# Side-chain swaps in a minibinder against RsfS

The target was the ribosomal silencing factor RsfS from Verrucomicrobiota.

Target sequence: MEPEELAKSCAQFASDKKAEGIVVLDMREISTFTDFFVICSGTSEPHLKAIAGEIESRLRVDHGVRPAAVDGFPASQWIVLDYMQVIVHVFHQERRDFYSLEDLWSDAPRLPLAL

Starting binder sequence: ESAMDEVRILLRKVLKAAGSPEEAREVWNEFLDLMREFAKSGKDREEALEELLEKLKEILEELEEKKEEEEEEQ

Every structure and outcome here was predicted by computation, and none was measured.

## Arg25Gly and Ala39Met

In the binder's second helix, Arg25 formed a salt bridge with the target's Asp82 and hydrogen bonds to the backbone of Phe33 and Met84. Ala39 lay against the target's Phe98 and Tyr99. The prediction for Arg25Gly with Ala39Met: probably a far worse binder, so the starting design remained the parent sequence.

No reliable binding pose emerged. Glycine could replace none of arginine's bonds, and methionine may have crowded the aromatic rings, but either swap could have been responsible.

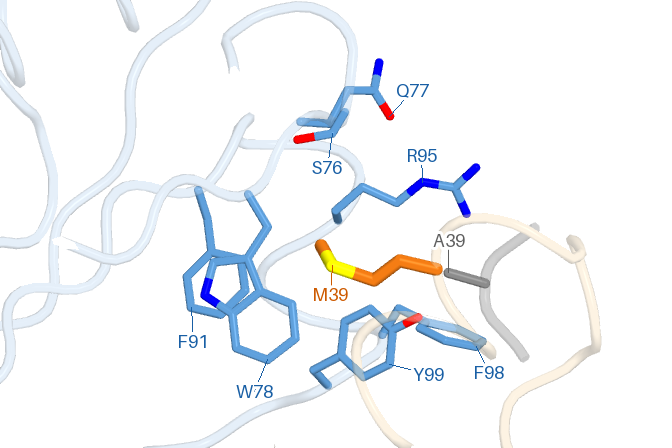
Ala39Met near the target's Trp78, Phe98 and Tyr99, with the old side chain gray, the new one orange and target residues blue. Here and below, any dashes link polar atoms that lie close in one sampled model; a bond that most other predictions lack is treated as absent in the text.

## Arg12Leu and Ala39Thr

Arg12, in the binder's first helix, paired with the target's Asp107, hydrogen-bonded to the Leu104 backbone and leaned on Trp105. Ala39 faced the target's Phe98 and Tyr99. Arg12Leu and Ala39Thr, when placed in the parent sequence, shifted predicted binding very unfavorably and were dropped.

The complex again could not be modelled with confidence. Leucine cannot form arginine's polar bonds, and branched threonine suits a helix less well than alanine, so both were plausible culprits.

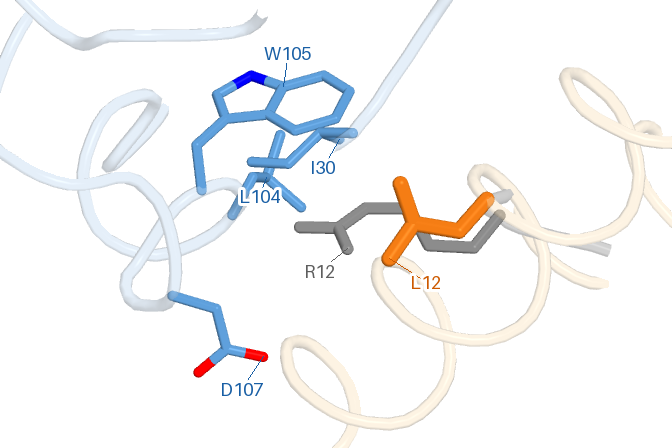
Arg12Leu beside the target's Leu104, Trp105 and Asp107.

## Ala3Leu and Ala48Met

The binder's Ala3 had no lasting target contact, while Ala48, in the third helix, just grazed the target's Phe98. Introducing Ala3Leu and Ala48Met raised predicted binding, and both joined the parent sequence.

Met48 reached the target's Phe98 and Tyr99, while the binder's Ala39 lost touch with them. The binder's Met35 gained a backbone hydrogen bond with the target's Tyr99. Leu3 made no steady contact, so flexible methionine covering aromatic rings was the likelier explanation, though it was never tested alone.

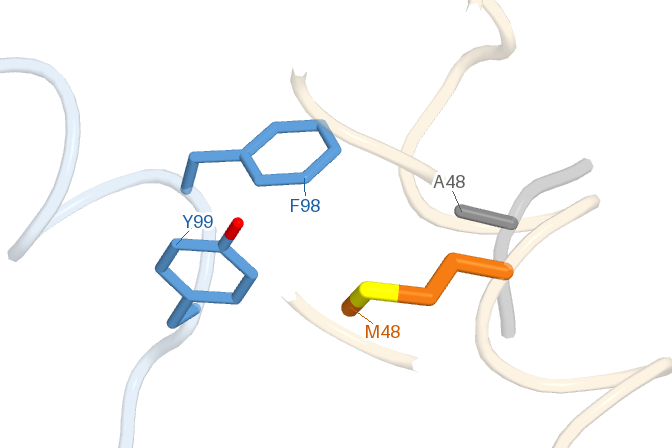
Ala48Met beside the target's Phe98 and Tyr99.

## Ser41Glu

Ser41, in the binder's second helix, had no regular contact with the target. The prediction for Ser41Glu: probably a better binder, and the swap was carried forward.

Glu41 also stayed clear of the target. Elsewhere, the binder's Arg36 gained a hydrogen bond to Ser76 and Ala39 regained Tyr99, while Leu11 eased away from Trp105. Glutamate favors helices more than serine does and may have steadied this one, but no direct contact explained the gain.

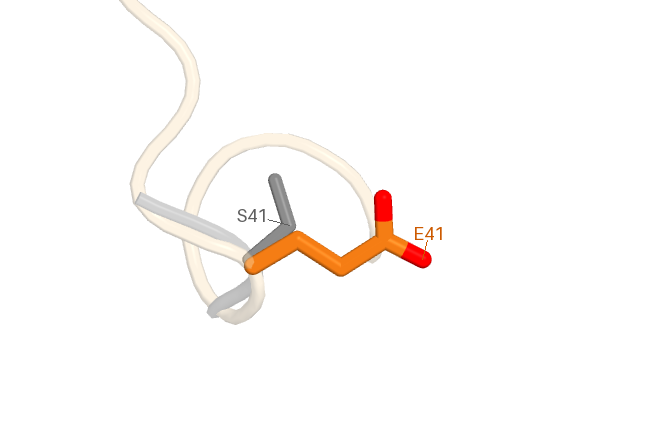
Ser41Glu, with no target residue close enough to draw.

## Trp28Ile and Ala39Glu

The binder's Trp28, in the second helix, nestled among the target's Phe33, Phe37, Leu101 and Trp105, while Ala39 met Phe98 and Tyr99. Trp28Ile and Ala39Glu, when placed in the parent sequence, made predicted binding much worse and were discarded.

Ile28 retained the target's Phe33 and Trp105 but no longer reached Phe37 or Leu101, suggesting an underfilled hydrophobic pocket. Glu39 kept its aromatic neighbors and gained a salt bridge to the target's Arg95, which did not rescue the pair.

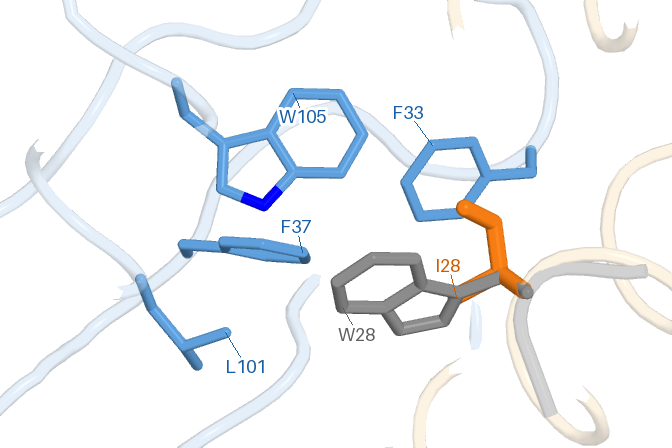
Trp28Ile among the target's Phe33, Phe37, Leu101 and Trp105.

## Leu32Ile and Arg36Trp

Both of these second-helix residues rested on the target's Trp78. Arg36 also formed a salt bridge with the target's Asp71 and hydrogen bonds to Ser76 and the Trp78 backbone. Introducing Leu32Ile and Arg36Trp lowered predicted binding, so neither was kept.

Ile32 still met the target's Trp78, but Trp36 merely lay against Gly72 and Ser76. The loss of arginine's polar network was the more likely cause.

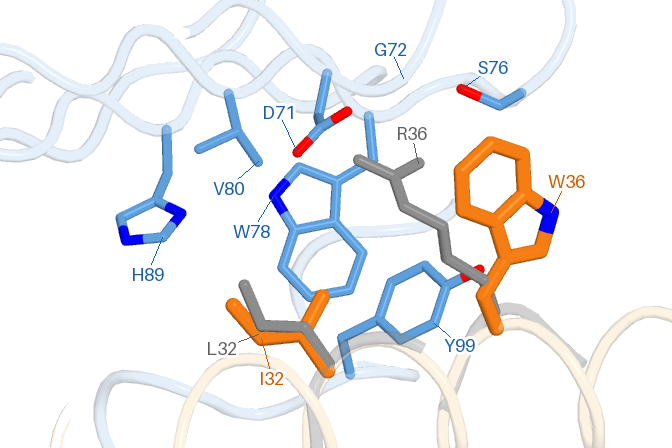
Arg36Trp and Leu32Ile near the target's Asp71, Gly72, Ser76 and Trp78.

## Leu11Glu

Leu11, in the binder's first helix, only brushed the target's Leu104 and Trp105. The prediction for Leu11Glu: probably a far worse binder, leaving the parent sequence unchanged.

Glu11 pressed against the target's Trp105, while the binder's Trp28 lost that ring and Ala39 lost Tyr99. Despite its faint contact, leucine may have supported the hydrophobic packing here, a job poorly suited to a charged side chain.

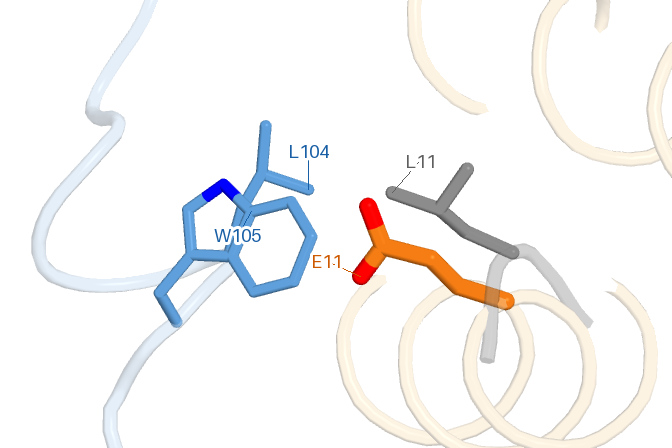
Leu11Glu beside the target's Leu104 and Trp105.

## Pro21Thr and Arg36Leu

Pro21, early in the binder's second helix, touched the target's Thr32, and Arg36 held its polar links to Asp71, Ser76 and Trp78. Pro21Thr and Arg36Leu, when placed in the parent sequence, shifted predicted binding unfavorably and were set aside.

Thr21 added a hydrogen bond to the target's Thr32. Leu36 touched the target's Gly72 and Trp78 but made no polar bonds. As with tryptophan, hydrophobic contact seemed a poor substitute for arginine's charge and hydrogen bonding.

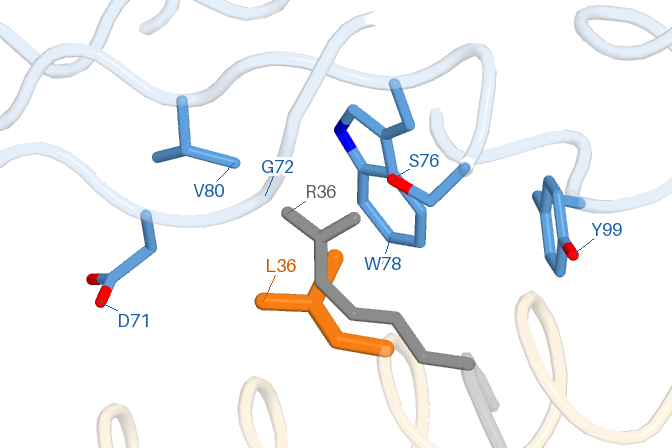
Arg36Leu near the target's Asp71, Gly72, Ser76 and Trp78.

## Asp33Lys and Phe38Tyr

In the binder's second helix, Asp33 sat near the target's similarly charged Asp71, and Phe38 had no consistent target contact. Introducing Asp33Lys and Phe38Tyr raised predicted binding, and both entered the parent sequence.

Neither new side chain settled against the target. Removing the repulsion between the aspartates was a plausible reason, although a contribution from Tyr38 could not be excluded.

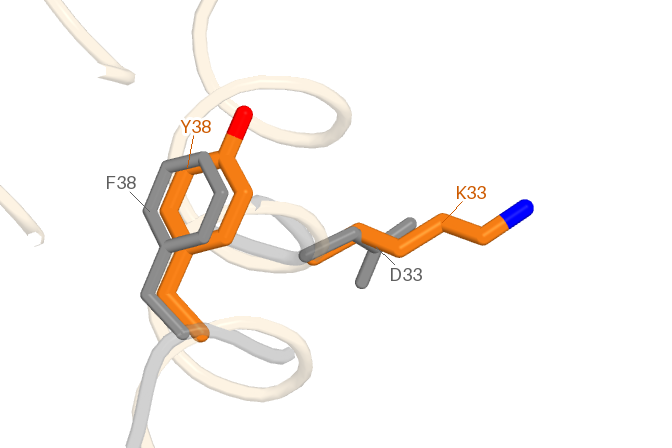
Asp33Lys and Phe38Tyr, with no target residue near enough to draw.

## Val7Ile and Arg8Tyr

In the binder's first helix, Val7 skimmed the target's Leu104, while Arg8 lay along it and hydrogen-bonded to the Asp103 backbone. The prediction for Val7Ile with Arg8Tyr: probably a much worse binder, so the pair was dropped.

Both new residues contacted the target's Leu104, and Tyr8 traded the Asp103 bond for one to Asp107. These contacts did not explain so large a fall. Arginine's positive charge may have suited this acidic stretch.

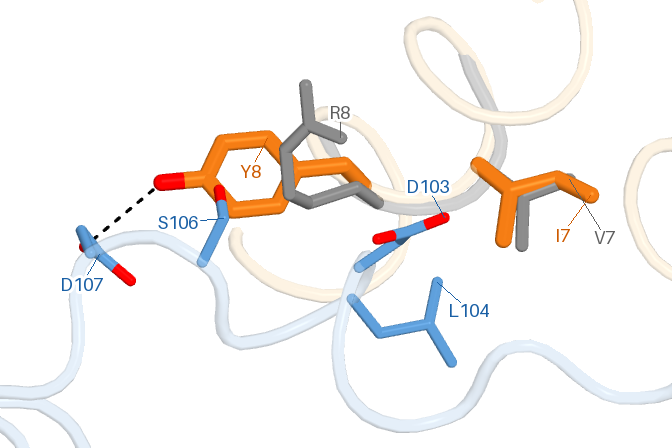
Arg8Tyr and Val7Ile near the target's Asp103, Leu104 and Asp107.

## Met4Ile and Leu32Met

The binder's Met4, in the first helix, lay against the target's Asp103 and Leu104, and Leu32 against Trp78. Met4Ile and Leu32Met, when placed in the parent sequence, shifted predicted binding favorably and were retained.

Both kept the same partners. The binder's Val7 closed onto the target's Leu104, while Arg8 lost its hydrogen bond to Asp103, which was evidently dispensable. A subtly better hydrophobic fit was possible, but neither swap could be credited separately.

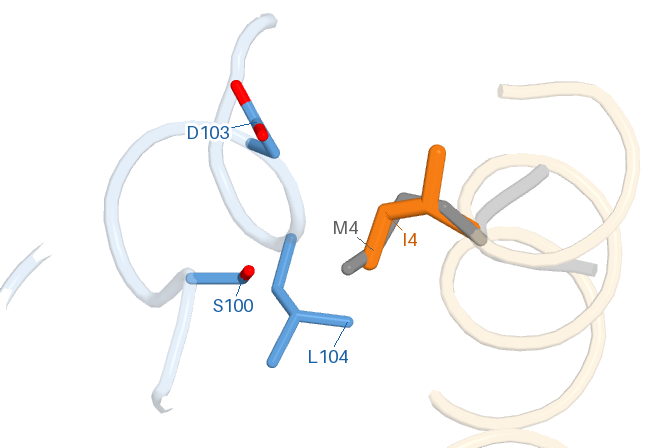
Met4Ile near the target's Ser100, Asp103 and Leu104.

## Met32Phe and Arg45Tyr

The binder's Met32 rested on the target's Trp78. Arg45, in the third helix, formed a salt bridge with the target's Asp103, hydrogen-bonded to Ser100 and the Asp97 backbone, and touched Phe98. Introducing Met32Phe and Arg45Tyr sharply lowered predicted binding, and neither was adopted.

Phe32 added contacts with the target's Asp71 and Val80. Tyr45 kept Phe98 and Ser100 but lost Asp97 and Asp103. The missing salt bridge probably mattered, though the bulkier Phe32 may also have fitted badly.

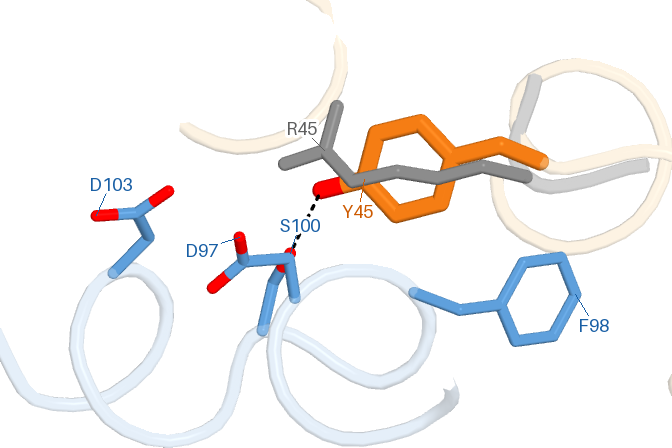
Arg45Tyr near the target's Asp97, Phe98, Ser100 and Asp103.

## Arg36Glu and Met48Ala

The binder's Arg36 was bonded to the target's Asp71, Ser76 and Trp78, while Met48 covered Phe98. The prediction for Arg36Glu with Met48Ala: probably a far worse binder, and the parent sequence stood.

Glu36 touched the target's Phe73 and Ser76 but lost the polar network and brought negative charge toward Asp71. Ala48 still touched the target's Phe98, with less surface to offer. Both swaps may have contributed.

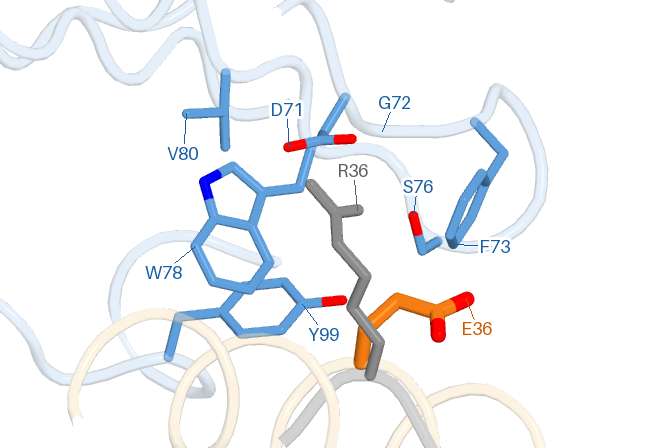
Arg36Glu near the target's Asp71, Phe73, Ser76 and Trp78.

## Arg8Asn and Met48Leu

The binder's Arg8 now simply lay along the target's Leu104, and Met48 against Phe98. Arg8Asn and Met48Leu, when placed in the parent sequence, shifted predicted binding strongly for the worse and were left out.

Asn8 hydrogen-bonded to the target's Leu104 backbone, while the binder's Arg12 lost its own bond there. Leu48 kept the target's Phe98. Like tyrosine, asparagine removed a positive charge near target aspartates, which may have hurt, as may leucine's branched shape.

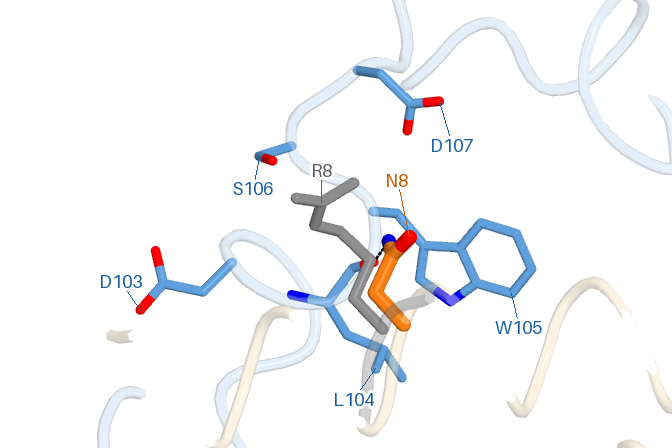
Arg8Asn near the target's Asp103, Leu104 and Asp107.

## Ile4Leu and Pro21Asn

The binder's Ile4 contacted the target's Asp103 and Leu104, and Pro21 contacted Thr32. Introducing Ile4Leu and Pro21Asn left predicted binding about where it was, so the parent sequence was kept.

Both replacements held the same partners, although the binder's Val7 slipped off the target's Leu104. These positions appeared tolerant, unless opposing effects cancelled.

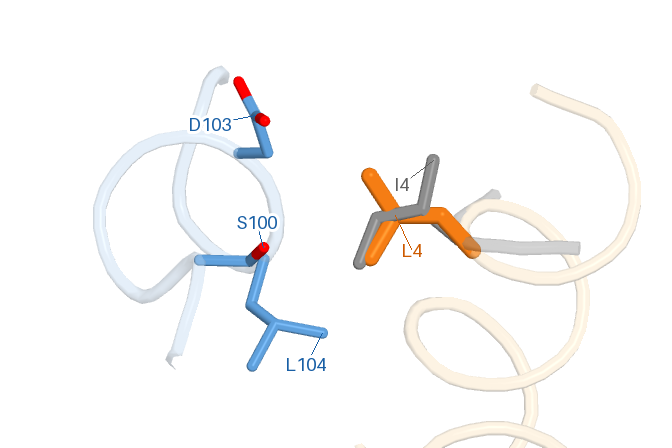
Ile4Leu near the target's Ser100, Asp103 and Leu104.

## Leu11Ala and Met35Glu

The binder's Leu11 lightly touched the target's Trp105, and Met35, in the second helix, spanned Trp78 and Tyr99. The prediction for Leu11Ala with Met35Glu: probably a far worse binder, so both were discarded.

Ala11 still grazed the target's Trp105, while Glu35 kept Tyr99 but lost Trp78. A charge among aromatic rings was probably costly, and alanine, like glutamate before it, may have lacked the hydrophobic bulk needed at position 11.

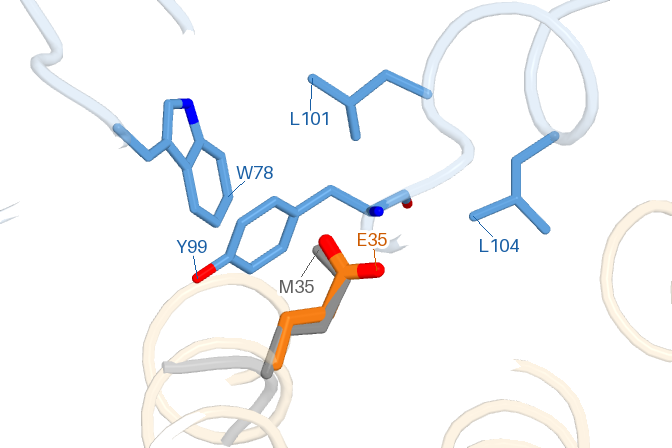
Met35Glu near the target's Trp78, Tyr99, Leu101 and Leu104.

## The final design

The best design carried Ala3Leu, Met4Ile, Leu32Met, Asp33Lys, Phe38Tyr, Ser41Glu and Ala48Met. It was predicted to bind far better than the starting design, with a confidently modelled interface.

Final binder sequence: ESLIDEVRILLRKVLKAAGSPEEAREVWNEFMKLMREYAKEGKDREEMLEELLEKLKEILEELEEKKEEEEEEQ

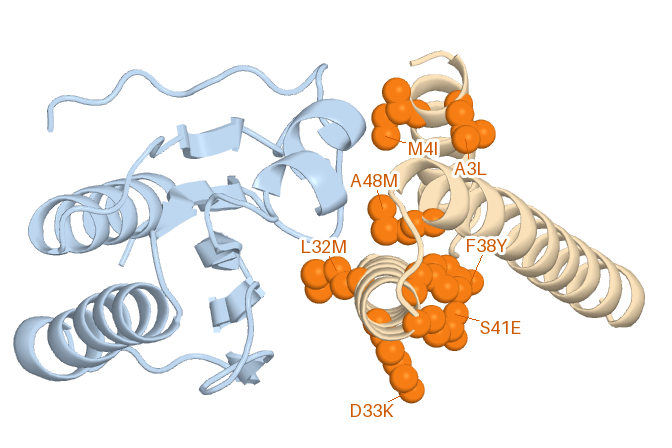
The final complex, with the target pale blue, the binder pale orange and side chains that differ from the start as orange spheres.

## What this target wants from a binder

The predictions favor a hydrophobic center. On the binder, that means a large aromatic at 28 for the target's Phe33, Phe37, Leu101 and Trp105, flanked by Leu15 and Phe31, with leucine at 11. Methionines at 32, 35 and 48 suit the target's Trp78, Tyr99 and Phe98. An aliphatic residue at 4 covers the target's Leu104, and small alanine remains the safest choice at 39.

Around that center, the predictions favor binder arginines at 12, 25, 36 and 45, paired respectively with the target's Asp107, Asp82, Asp71 and Asp103, plus another at 8. Away from direct contact, they favor glutamate at 41 and Lys33 together with Tyr38.

They disfavor replacing those arginines, shrinking Trp28, putting glutamate at 11 or 35, and placing acidic side chains near the target's Asp71. Most swaps came in pairs, so these preferences are largely inferred, and only Ser41Glu and Leu11Glu were assessed alone.